The target is the acyl carrier protein of Stenotrophomonas.

Target sequence: MKGNLRERDALSPTGFYDQYYADSGLDQEIVGELLEHVADELRLPSGKLRPGDRFSKELSPGEAHSWDSGYGVLIFELQSLARKRGIAVDRRVDSLDDYIRIMAGIY

Starting antibody Fv, numbered sequentially along each chain: VH: QVQLVQSGAEVKKPGASVKVSCKASGYTSIVNFFHWVRQAPGQGLEWMGYIFANIDLTKYNEKFKGKATMTSDTSASTAYMELSSLRSDDTAVYYCARDGKYYNRSLGYWGQGTTVTVSS VL: DIVMTQSPSTLSASVGDRVTITCKASQSVDYRLAWYQQKPGKAPKLLISDATNLQSGVPSRFSGSGSGTEFTLTISSLQPDDFATYFCQQRFDYPWTFGQGTKLEIK

Computed backbone of the complex, before any changes:
Amino acid sequence: MKGNLRERDALSPTGFYDQYYADSGLDQEIVGELLEHVADELRLPSGKLRPGDRFSKELSPGEAHSWDSGYGVLIFELQSLARKRGIAVDRRVDSLDDYIRIMAGIY
Amino acid sequence: QVQLVQSGAEVKKPGASVKVSCKASGYTSIVNFFHWVRQAPGQGLEWMGYIFANIDLTKYNEKFKGKATMTSDTSASTAYMELSSLRSDDTAVYYCARDGKYYNRSLGYWGQGTTVTVSS
Amino acid sequence: DIVMTQSPSTLSASVGDRVTITCKASQSVDYRLAWYQQKPGKAPKLLISDATNLQSGVPSRFSGSGSGTEFTLTISSLQPDDFATYFCQQRFDYPWTFGQGTKLEIK
Repeated sequence: MKGNLRERDALSPTGFYDQYYADSGLDQEIVGELLEHVADELRLPSGKLRPGDRFSKELSPGEAHSWDSGYGVLIFELQSLARKRGIAVDRRVDSLDDYIRIMAGIY
Repeated sequence: QVQLVQSGAEVKKPGASVKVSCKASGYTSIVNFFHWVRQAPGQGLEWMGYIFANIDLTKYNEKFKGKATMTSDTSASTAYMELSSLRSDDTAVYYCARDGKYYNRSLGYWGQGTTVTVSS
Repeated sequence: DIVMTQSPSTLSASVGDRVTITCKASQSVDYRLAWYQQKPGKAPKLLISDATNLQSGVPSRFSGSGSGTEFTLTISSLQPDDFATYFCQQRFDYPWTFGQGTKLEIK
């Protein structure tokens, strides 16, 4: 299952945006910053990530990571920032695309 | 042009506390990590931790838990680090640093450093 | 903690020399390796991010290579401004750690 990331071609941040978000209306700088933040928190290679990747599946750290692992941090950050801005987050954050679109709307 | 300006040098006695500030200007990133890095005289660099100023989330190098307390004032674009129960081996230059522009999570912007000297 | 070991600790060289500094990680840090230059009394300056990415304003005589556990900083033709201490730093896992430094001196 996790081998799927290993098999993918690496995309530059520009390539990721151009391929998946060019028609989204989202700012390229914001999308790139969010991609890199997720990749760093999960300790995954950013060029291998795709919008449809799910935190419970393709993005799961497996057994290699400890109790302070990245998905919980990412969700805590999203929820805390949304609360600070008075924004209701009433959708599930299942995929990288969910995270990017919700966070970009908060910023 | 991003700039990080730190508070001035401090001379303290053992047992005292010190609070170092780091004010950011010219900043455009939406993700606000302030890192703190220590350099003892004649020695290398040690990462102390960060504060994610957006929500005041901290991560400490375990070596500095209990010694350092990191806080921020987002309205002033300023991060703080307080060192408590100072000892002579806390004498060092303390840097704040931030990641570069988007796509660059390495420490691209550094304050000028704050020298803290602990002597009796 | 991931231990970063630089070699050599001190390097004497002349203007015009090709200089190579090596950084070895105690475990893989994939590409998440940076190089910094520090002159006495000054803050570190980021030269190279993500093993190979030259930072804006850094002369092209600087280059980085490697991945995983072994990394190299190269200065192709040493200039007077390049005499400084150089540090590698991993951002793969917390705590982030620096190498002990390589002091580059005039021969």

Binding was never measured; all structures and outcomes here were computed by a predictive model.

## Round 1: light-chain 94

Per the model, light-chain Y94W probably lowered affinity. Tyr94 had rested against target Arg43, and with tryptophan the complex could not be placed reliably. The larger ring may have been hard to accommodate, and the starting design remained the reference.

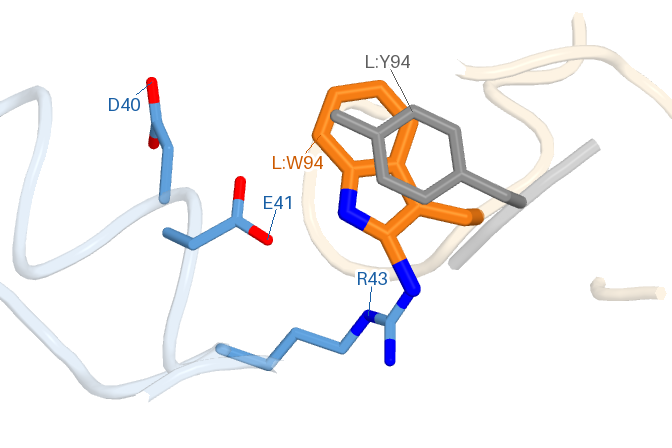
Light-chain Y94W near target Asp40, Glu41 and Arg43, with the old side chain gray, the new one orange and the target's residues blue. Each close-up shows one of several predicted models, with close polar atoms joined by dashes; only those that persist from model to model count as bonds in the text.

## Round 2: heavy-chain 102

The predicted consequence of heavy-chain Y102F was a loss in binding. Tyr102 had lain against target Glu33, whereas the variant yielded no trustworthy binding geometry. This suggested a role for the hydroxyl, although no hydrogen bond to the target explained it. Tyrosine stayed.

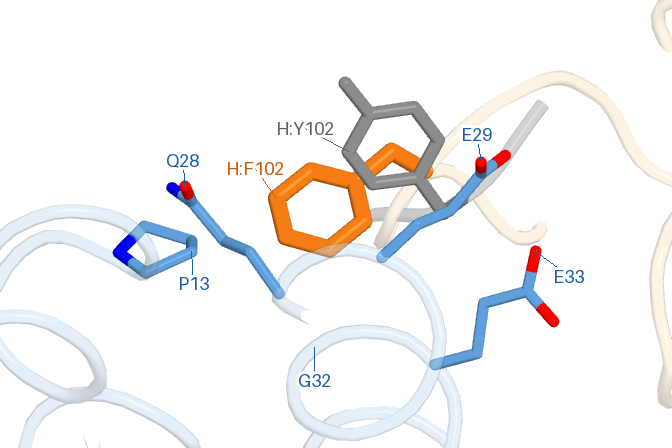
Heavy-chain Y102F near target Gln28, Glu29 and Glu33.

## Round 3: heavy-chain 30

The computed binding verdict on heavy-chain I30K was a large improvement. The isoleucine had contacted target Ile30 and Tyr107, with its backbone hydrogen-bonded to Glu33; lysine only grazed target Asp27.

Elsewhere, target Glu33 gained packing from heavy-chain Val31 and a salt bridge from heavy-chain Arg105, but came near the like-charged heavy-chain Asp99. Heavy-chain Phe33 and Ile55 lost contact with target His37 and Phe76, respectively. A positive charge may have suited this acidic patch, though lysine's own contact explained little. The variant became the reference.

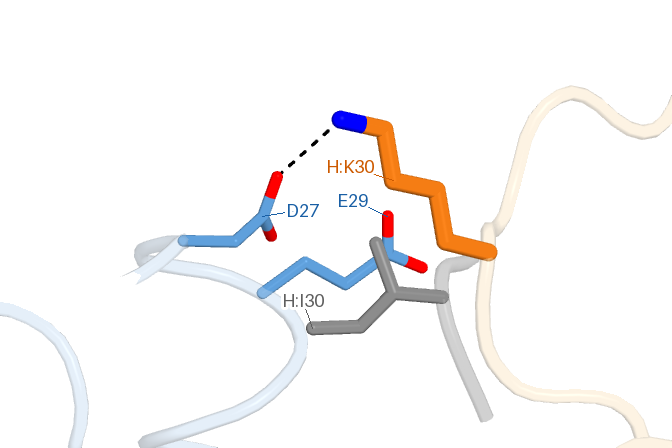
Heavy-chain I30K near target Asp27 and Glu29, with the old binder superimposed on the new pose.

## Round 4: light-chain 32

For this binder, light-chain R32F was predicted to hinder binding severely. Arg32 had formed a salt bridge with target Asp40 and hydrogen bonds to the backbone of target Ala39 and Leu44. Phenylalanine can supply neither interaction, which plausibly explained why no convincing complex emerged. Arginine was retained.

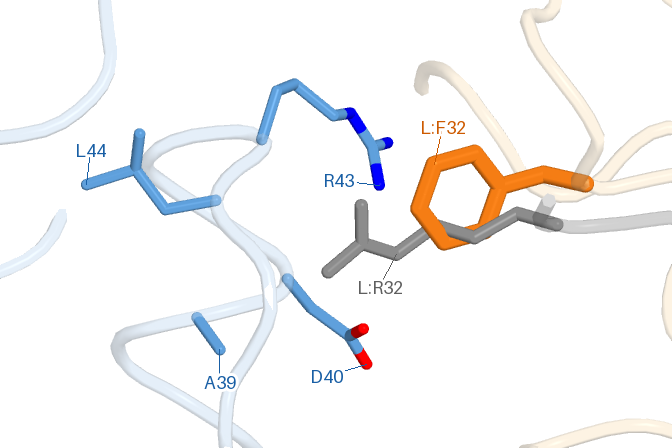
Light-chain R32F beside target Ala39, Asp40, Arg43 and Leu44.

## Round 5: heavy-chain 105 and light-chain 31

According to the model, heavy-chain R105N/light-chain Y31V probably reduced affinity. Arg105 had paired with target Glu33 and Asp40 and lain against Glu36 and His37; asparagine found no lasting partner. Light-chain Val31 merely brushed target Pro45, where tyrosine had packed.

New contacts, including a hydrogen bond from heavy-chain Tyr50 to target Glu41, apparently did not compensate. The cost could not be divided between the mutations, and neither was kept.

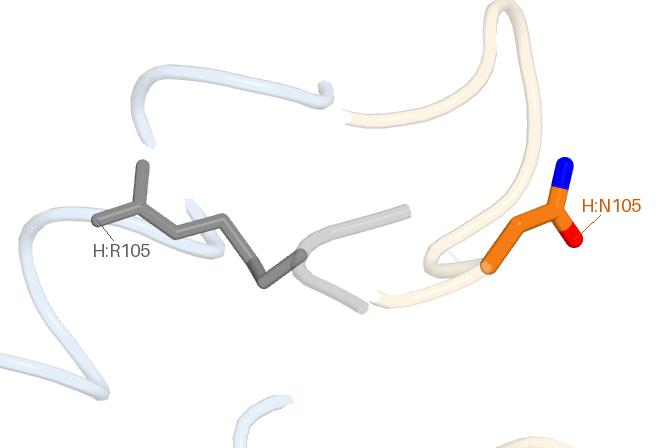
Heavy-chain R105N, with the old binder overlaid on the new pose and no target residue near enough to draw.

## Round 6: heavy-chain 31 and light-chain 94

The modelled consequence of heavy-chain V31F/light-chain Y94V for complex formation was a gain. Heavy-chain Val31 had touched target Glu33, while phenylalanine reached Leu34, His37 and Tyr107. Light-chain Tyr94 had been hydrogen-bonded to target Glu41, and valine made no consistent contact. Target Glu33 also lost both its proximity to heavy-chain Asp99 and its salt bridge with heavy-chain Arg105.

Broader aromatic packing may have helped, but neither mutation was tested alone. Both entered the reference.

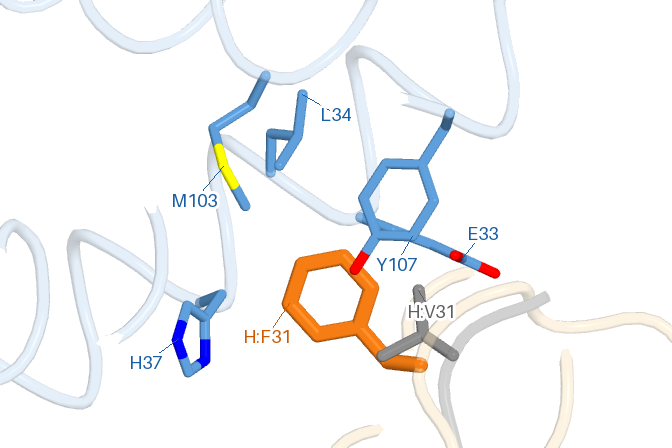
Heavy-chain V31F among target Leu34, His37, Met103 and Tyr107, with the old binder superimposed on the new pose.

## Round 7: light-chain 32 and 91

With light-chain R32P/R91N, the verdict on predicted binding was much worse. Both arginines had formed salt bridges with target Asp40, and Arg32 had also held the nearby target backbone and touched Arg43. The model found no dependable arrangement for the variant. Lost charge pairing was a likely cause, though proline may also have distorted the loop. The pair was dropped.

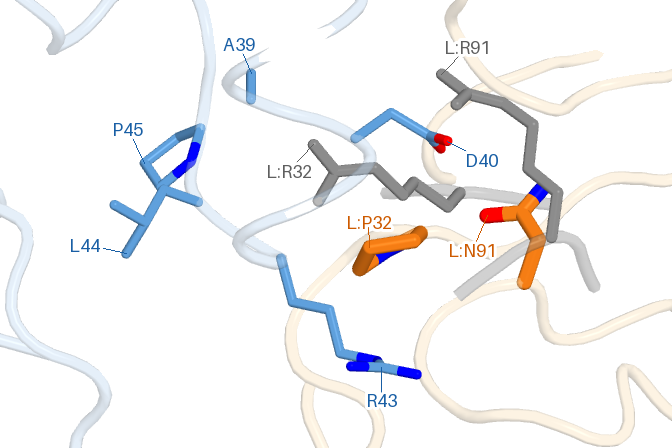
Light-chain R32P/R91N near target Ala39, Asp40, Arg43 and Leu44.

## Round 8: heavy-chain 54

In this binder, heavy-chain N54D was predicted to help binding. The backbone of Asn54 had hydrogen-bonded to target Lys84, whereas Asp54 bonded to target Tyr107. A carboxylate is a good hydrogen-bond acceptor, and its charge may also have suited the neighbourhood of Lys84. The mutation was carried forward.

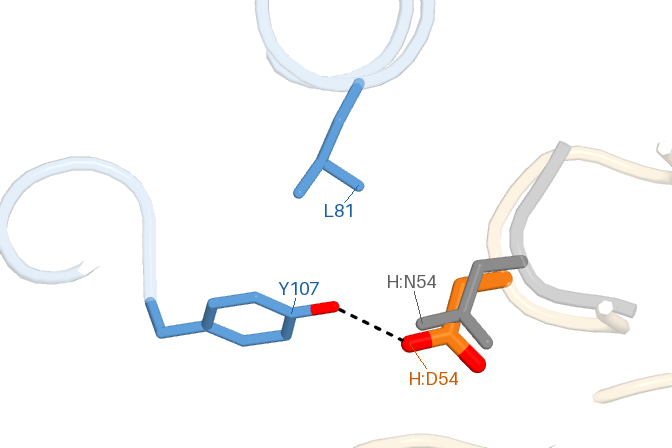
Heavy-chain N54D beside target Leu81 and Tyr107.

## Round 9: heavy-chain 30

Per the model, heavy-chain K30I probably lowered affinity. In the current reference, Lys30 lay against target Ile30, with a backbone hydrogen bond to Glu33. Isoleucine kept these and added packing against target Glu33, Leu34 and Tyr107.

However, heavy-chain Phe31 exchanged target Tyr107 for Met103, heavy-chain Arg105 lost its packing against target His37, and light-chain Arg91 lost its salt bridge to target Asp40. Those changes may have outweighed the local gain. Lysine stayed.

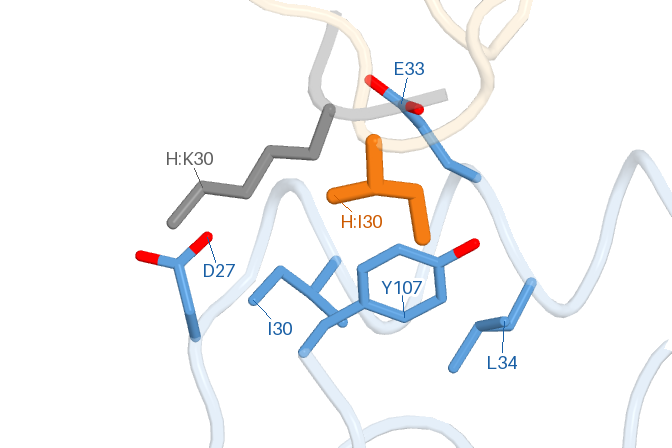
Heavy-chain K30I among target Ile30, Glu33, Leu34 and Tyr107.

## Round 10: light-chain 31 and 32

The computed effect of light-chain Y31S/R32K on complex formation was a large loss. Serine gave up Tyr31's packing against target Pro45 and its hydrogen bond to the Ser46 backbone. Lys32 preserved the salt bridge to target Asp40 but not arginine's bonds to the Ala39 and Leu44 backbone. Heavy-chain Tyr103 and Arg105 also parted from target Glu33 and His37, respectively.

Keeping the charge was thus insufficient in this pair, though either mutation could have caused the loss. Both were discarded.

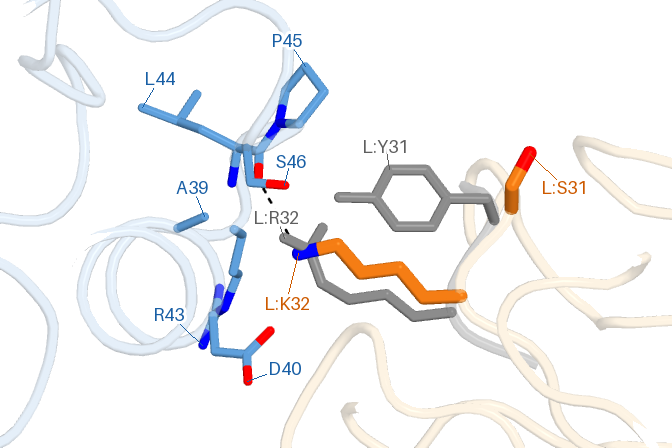
Light-chain Y31S/R32K near target Ala39, Asp40, Leu44, Pro45 and Ser46.

## Round 11: light-chain 91

The predicted binding verdict on light-chain R91E was a sharp worsening. Arg91 had formed a salt bridge with target Asp40, and the glutamate variant could not be positioned with any certainty. Repulsion between the carboxylates was the simplest interpretation. The reference was unchanged.

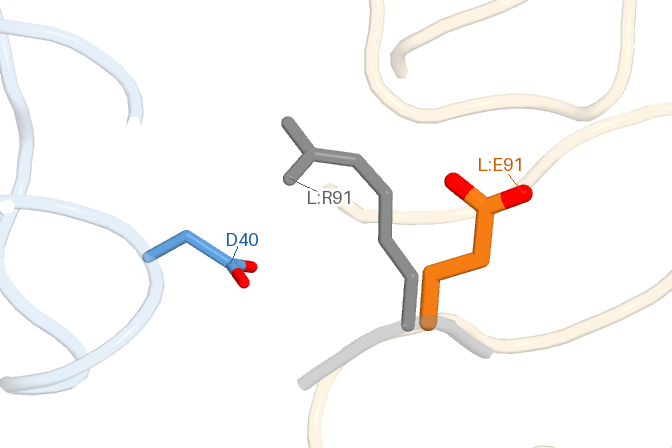
Light-chain R91E beside target Asp40.

## Round 12: heavy-chain 30 and 101

For this binder, heavy-chain K30I/K101G helped modelled binding. Isoleucine again added packing against target Glu33, Leu34 and Tyr107, while neither residue at 101 touched the target consistently. Heavy-chain Phe31 reached target Met103, heavy-chain Tyr102 met Glu29, and light-chain Tyr31 gained a hydrogen bond to Ser46. Heavy-chain Leu57 left target Glu77, and heavy-chain Tyr103 left Gln28 and Glu29.

Because K30I alone had fared worse against the same reference, K101G appeared to make the difference, at least alongside isoleucine. Glycine may have acted through the shape of its loop. The double mutant became the reference.

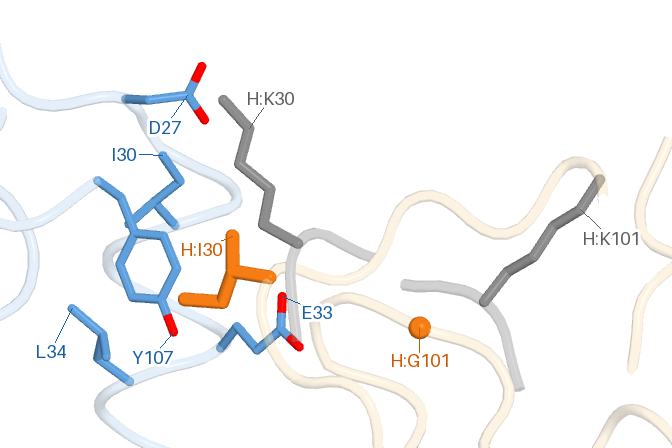
Heavy-chain K30I/K101G, with target Ile30, Glu33, Leu34 and Tyr107.

## Round 13: light-chain 92

The model indicated that light-chain F92D probably weakened affinity. Phe92 had rested against target Arg43; aspartate instead made a salt bridge and a backbone hydrogen bond with it. Light-chain Tyr31 lost a hydrogen bond to target Ser46. With light-chain Asp93 already paired to Arg43, another acid may have been worth less than the ring. Phenylalanine stayed.

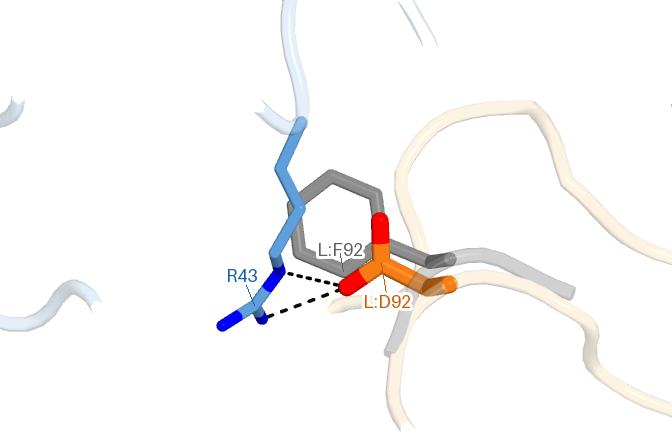
Light-chain F92D beside target Arg43.

## Round 14: heavy-chain 29

Heavy-chain S29R made essentially no difference to predicted complex formation. Serine's hydrogen bond to target Glu33 became a salt bridge, and heavy-chain Tyr102 reached target Gly32. Possibly offsetting this, heavy-chain Arg105 lost its hold on target His37 and light-chain Tyr31 lost a hydrogen bond to Ser46. The mutation was not adopted.

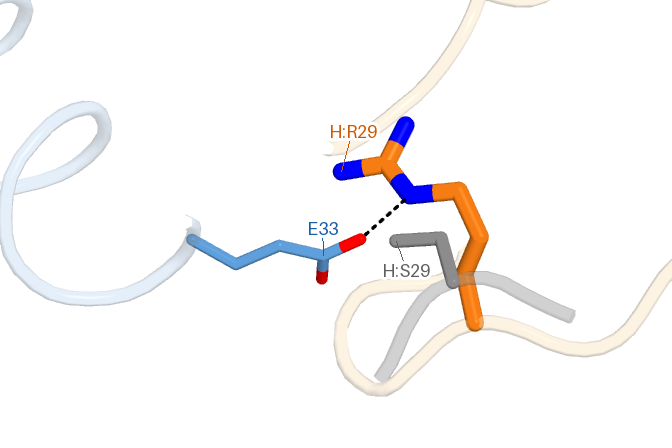
Heavy-chain S29R beside target Glu33.

## Round 15: heavy-chain 54 and light-chain 91

For heavy-chain D54N/light-chain R91K, the computed binding verdict was far worse. Asn54 kept the backbone hydrogen bond that Asp54 now made to target Lys84, and added contact with Leu81 and a hydrogen bond to Tyr107. Lys91 lost arginine's salt bridge to target Asp40 and found no stable replacement. Among other shifts, heavy-chain Arg105 moved its packing from target His37 to Asp40.

The lost bridge was a plausible cause, but round 8 had also favored aspartate at 54, so both mutations may have contributed. Neither was kept.

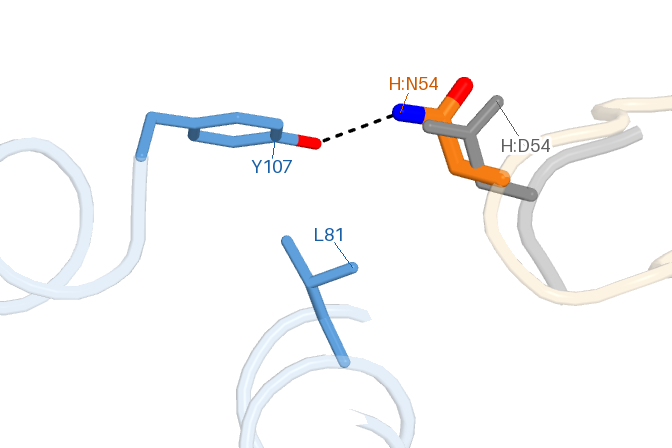
Heavy-chain D54N near target Leu81 and Tyr107.

## Round 16: heavy-chain 33

In this binder, heavy-chain F33I was predicted to be roughly binding-neutral. Phe33 had touched target His37, while isoleucine had no persistent partner. Contacts shifted elsewhere: heavy-chain Phe52 reached target Leu81, for example, and light-chain Asp93 lost its packing against Arg43. The ring appeared dispensable, but the reference stood.

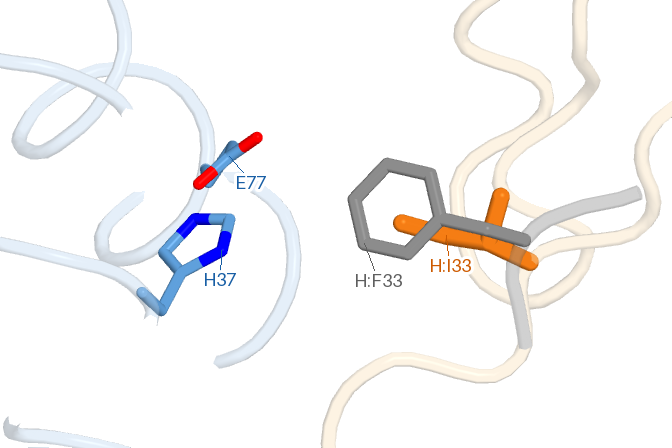
Heavy-chain F33I near target His37 and Glu77.

## The best design and what the predictions favored

The best design came from round 12 and was predicted to bind far better than the start. It carried heavy-chain V31F/N54D/K101G and light-chain Y94V, with heavy-chain position 30 back at isoleucine.

Final sequence: VH: QVQLVQSGAEVKKPGASVKVSCKASGYTSIFNFFHWVRQAPGQGLEWMGYIFADIDLTKYNEKFKGKATMTSDTSASTAYMELSSLRSDDTAVYYCARDGGYYNRSLGYWGQGTTVTVSS VL: DIVMTQSPSTLSASVGDRVTITCKASQSVDYRLAWYQQKPGKAPKLLISDATNLQSGVPSRFSGSGSGTEFTLTISSLQPDDFATYFCQQRFDVPWTFGQGTKLEIK

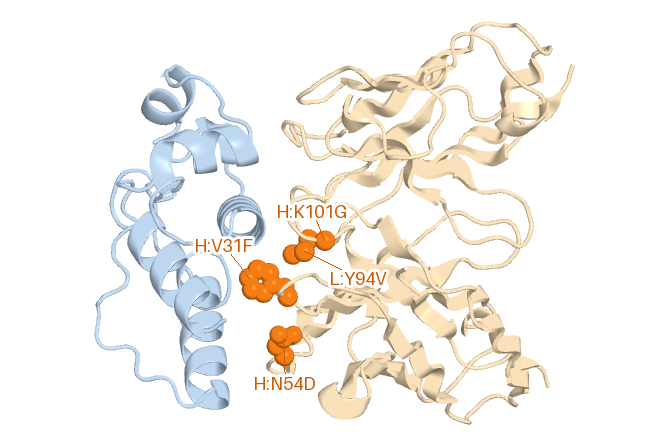
The final complex, with the target pale blue, the binder pale orange and side chains that differ from the start as orange spheres.

Above all, the predictions favored arginines around target Asp40. Light-chain Arg32 and Arg91 and heavy-chain Arg105 all paired with it, and Arg32 also bonded to the target backbone. Nearby, the preferred arrangement placed light-chain Tyr31 on target Pro45 and Ser46, and aromatic Phe92 and acidic Asp93 of the light chain on target Arg43.

On the heavy chain, the favored combination set hydrophobic Ile30 and Phe31 against the target patch around Leu34, Met103 and Tyr107, with glycine at 101, aspartate at 54 and tyrosine at 102. Without that glycine, lysine was preferred at 30. Heavy-chain Phe52, Ile55 and Leu57 covered the target helix from Phe76 to Leu81 but were never varied, while heavy-chain positions 29 and 33 tolerated the mutations tried.

The predictions argued against tryptophan at light-chain 94 and against trading the ring at light-chain 92 for an acid. They argued most strongly against disturbing light-chain Arg32 or Arg91: every variant that did so suffered a large predicted loss, including the double mutants that kept the charge with lysine.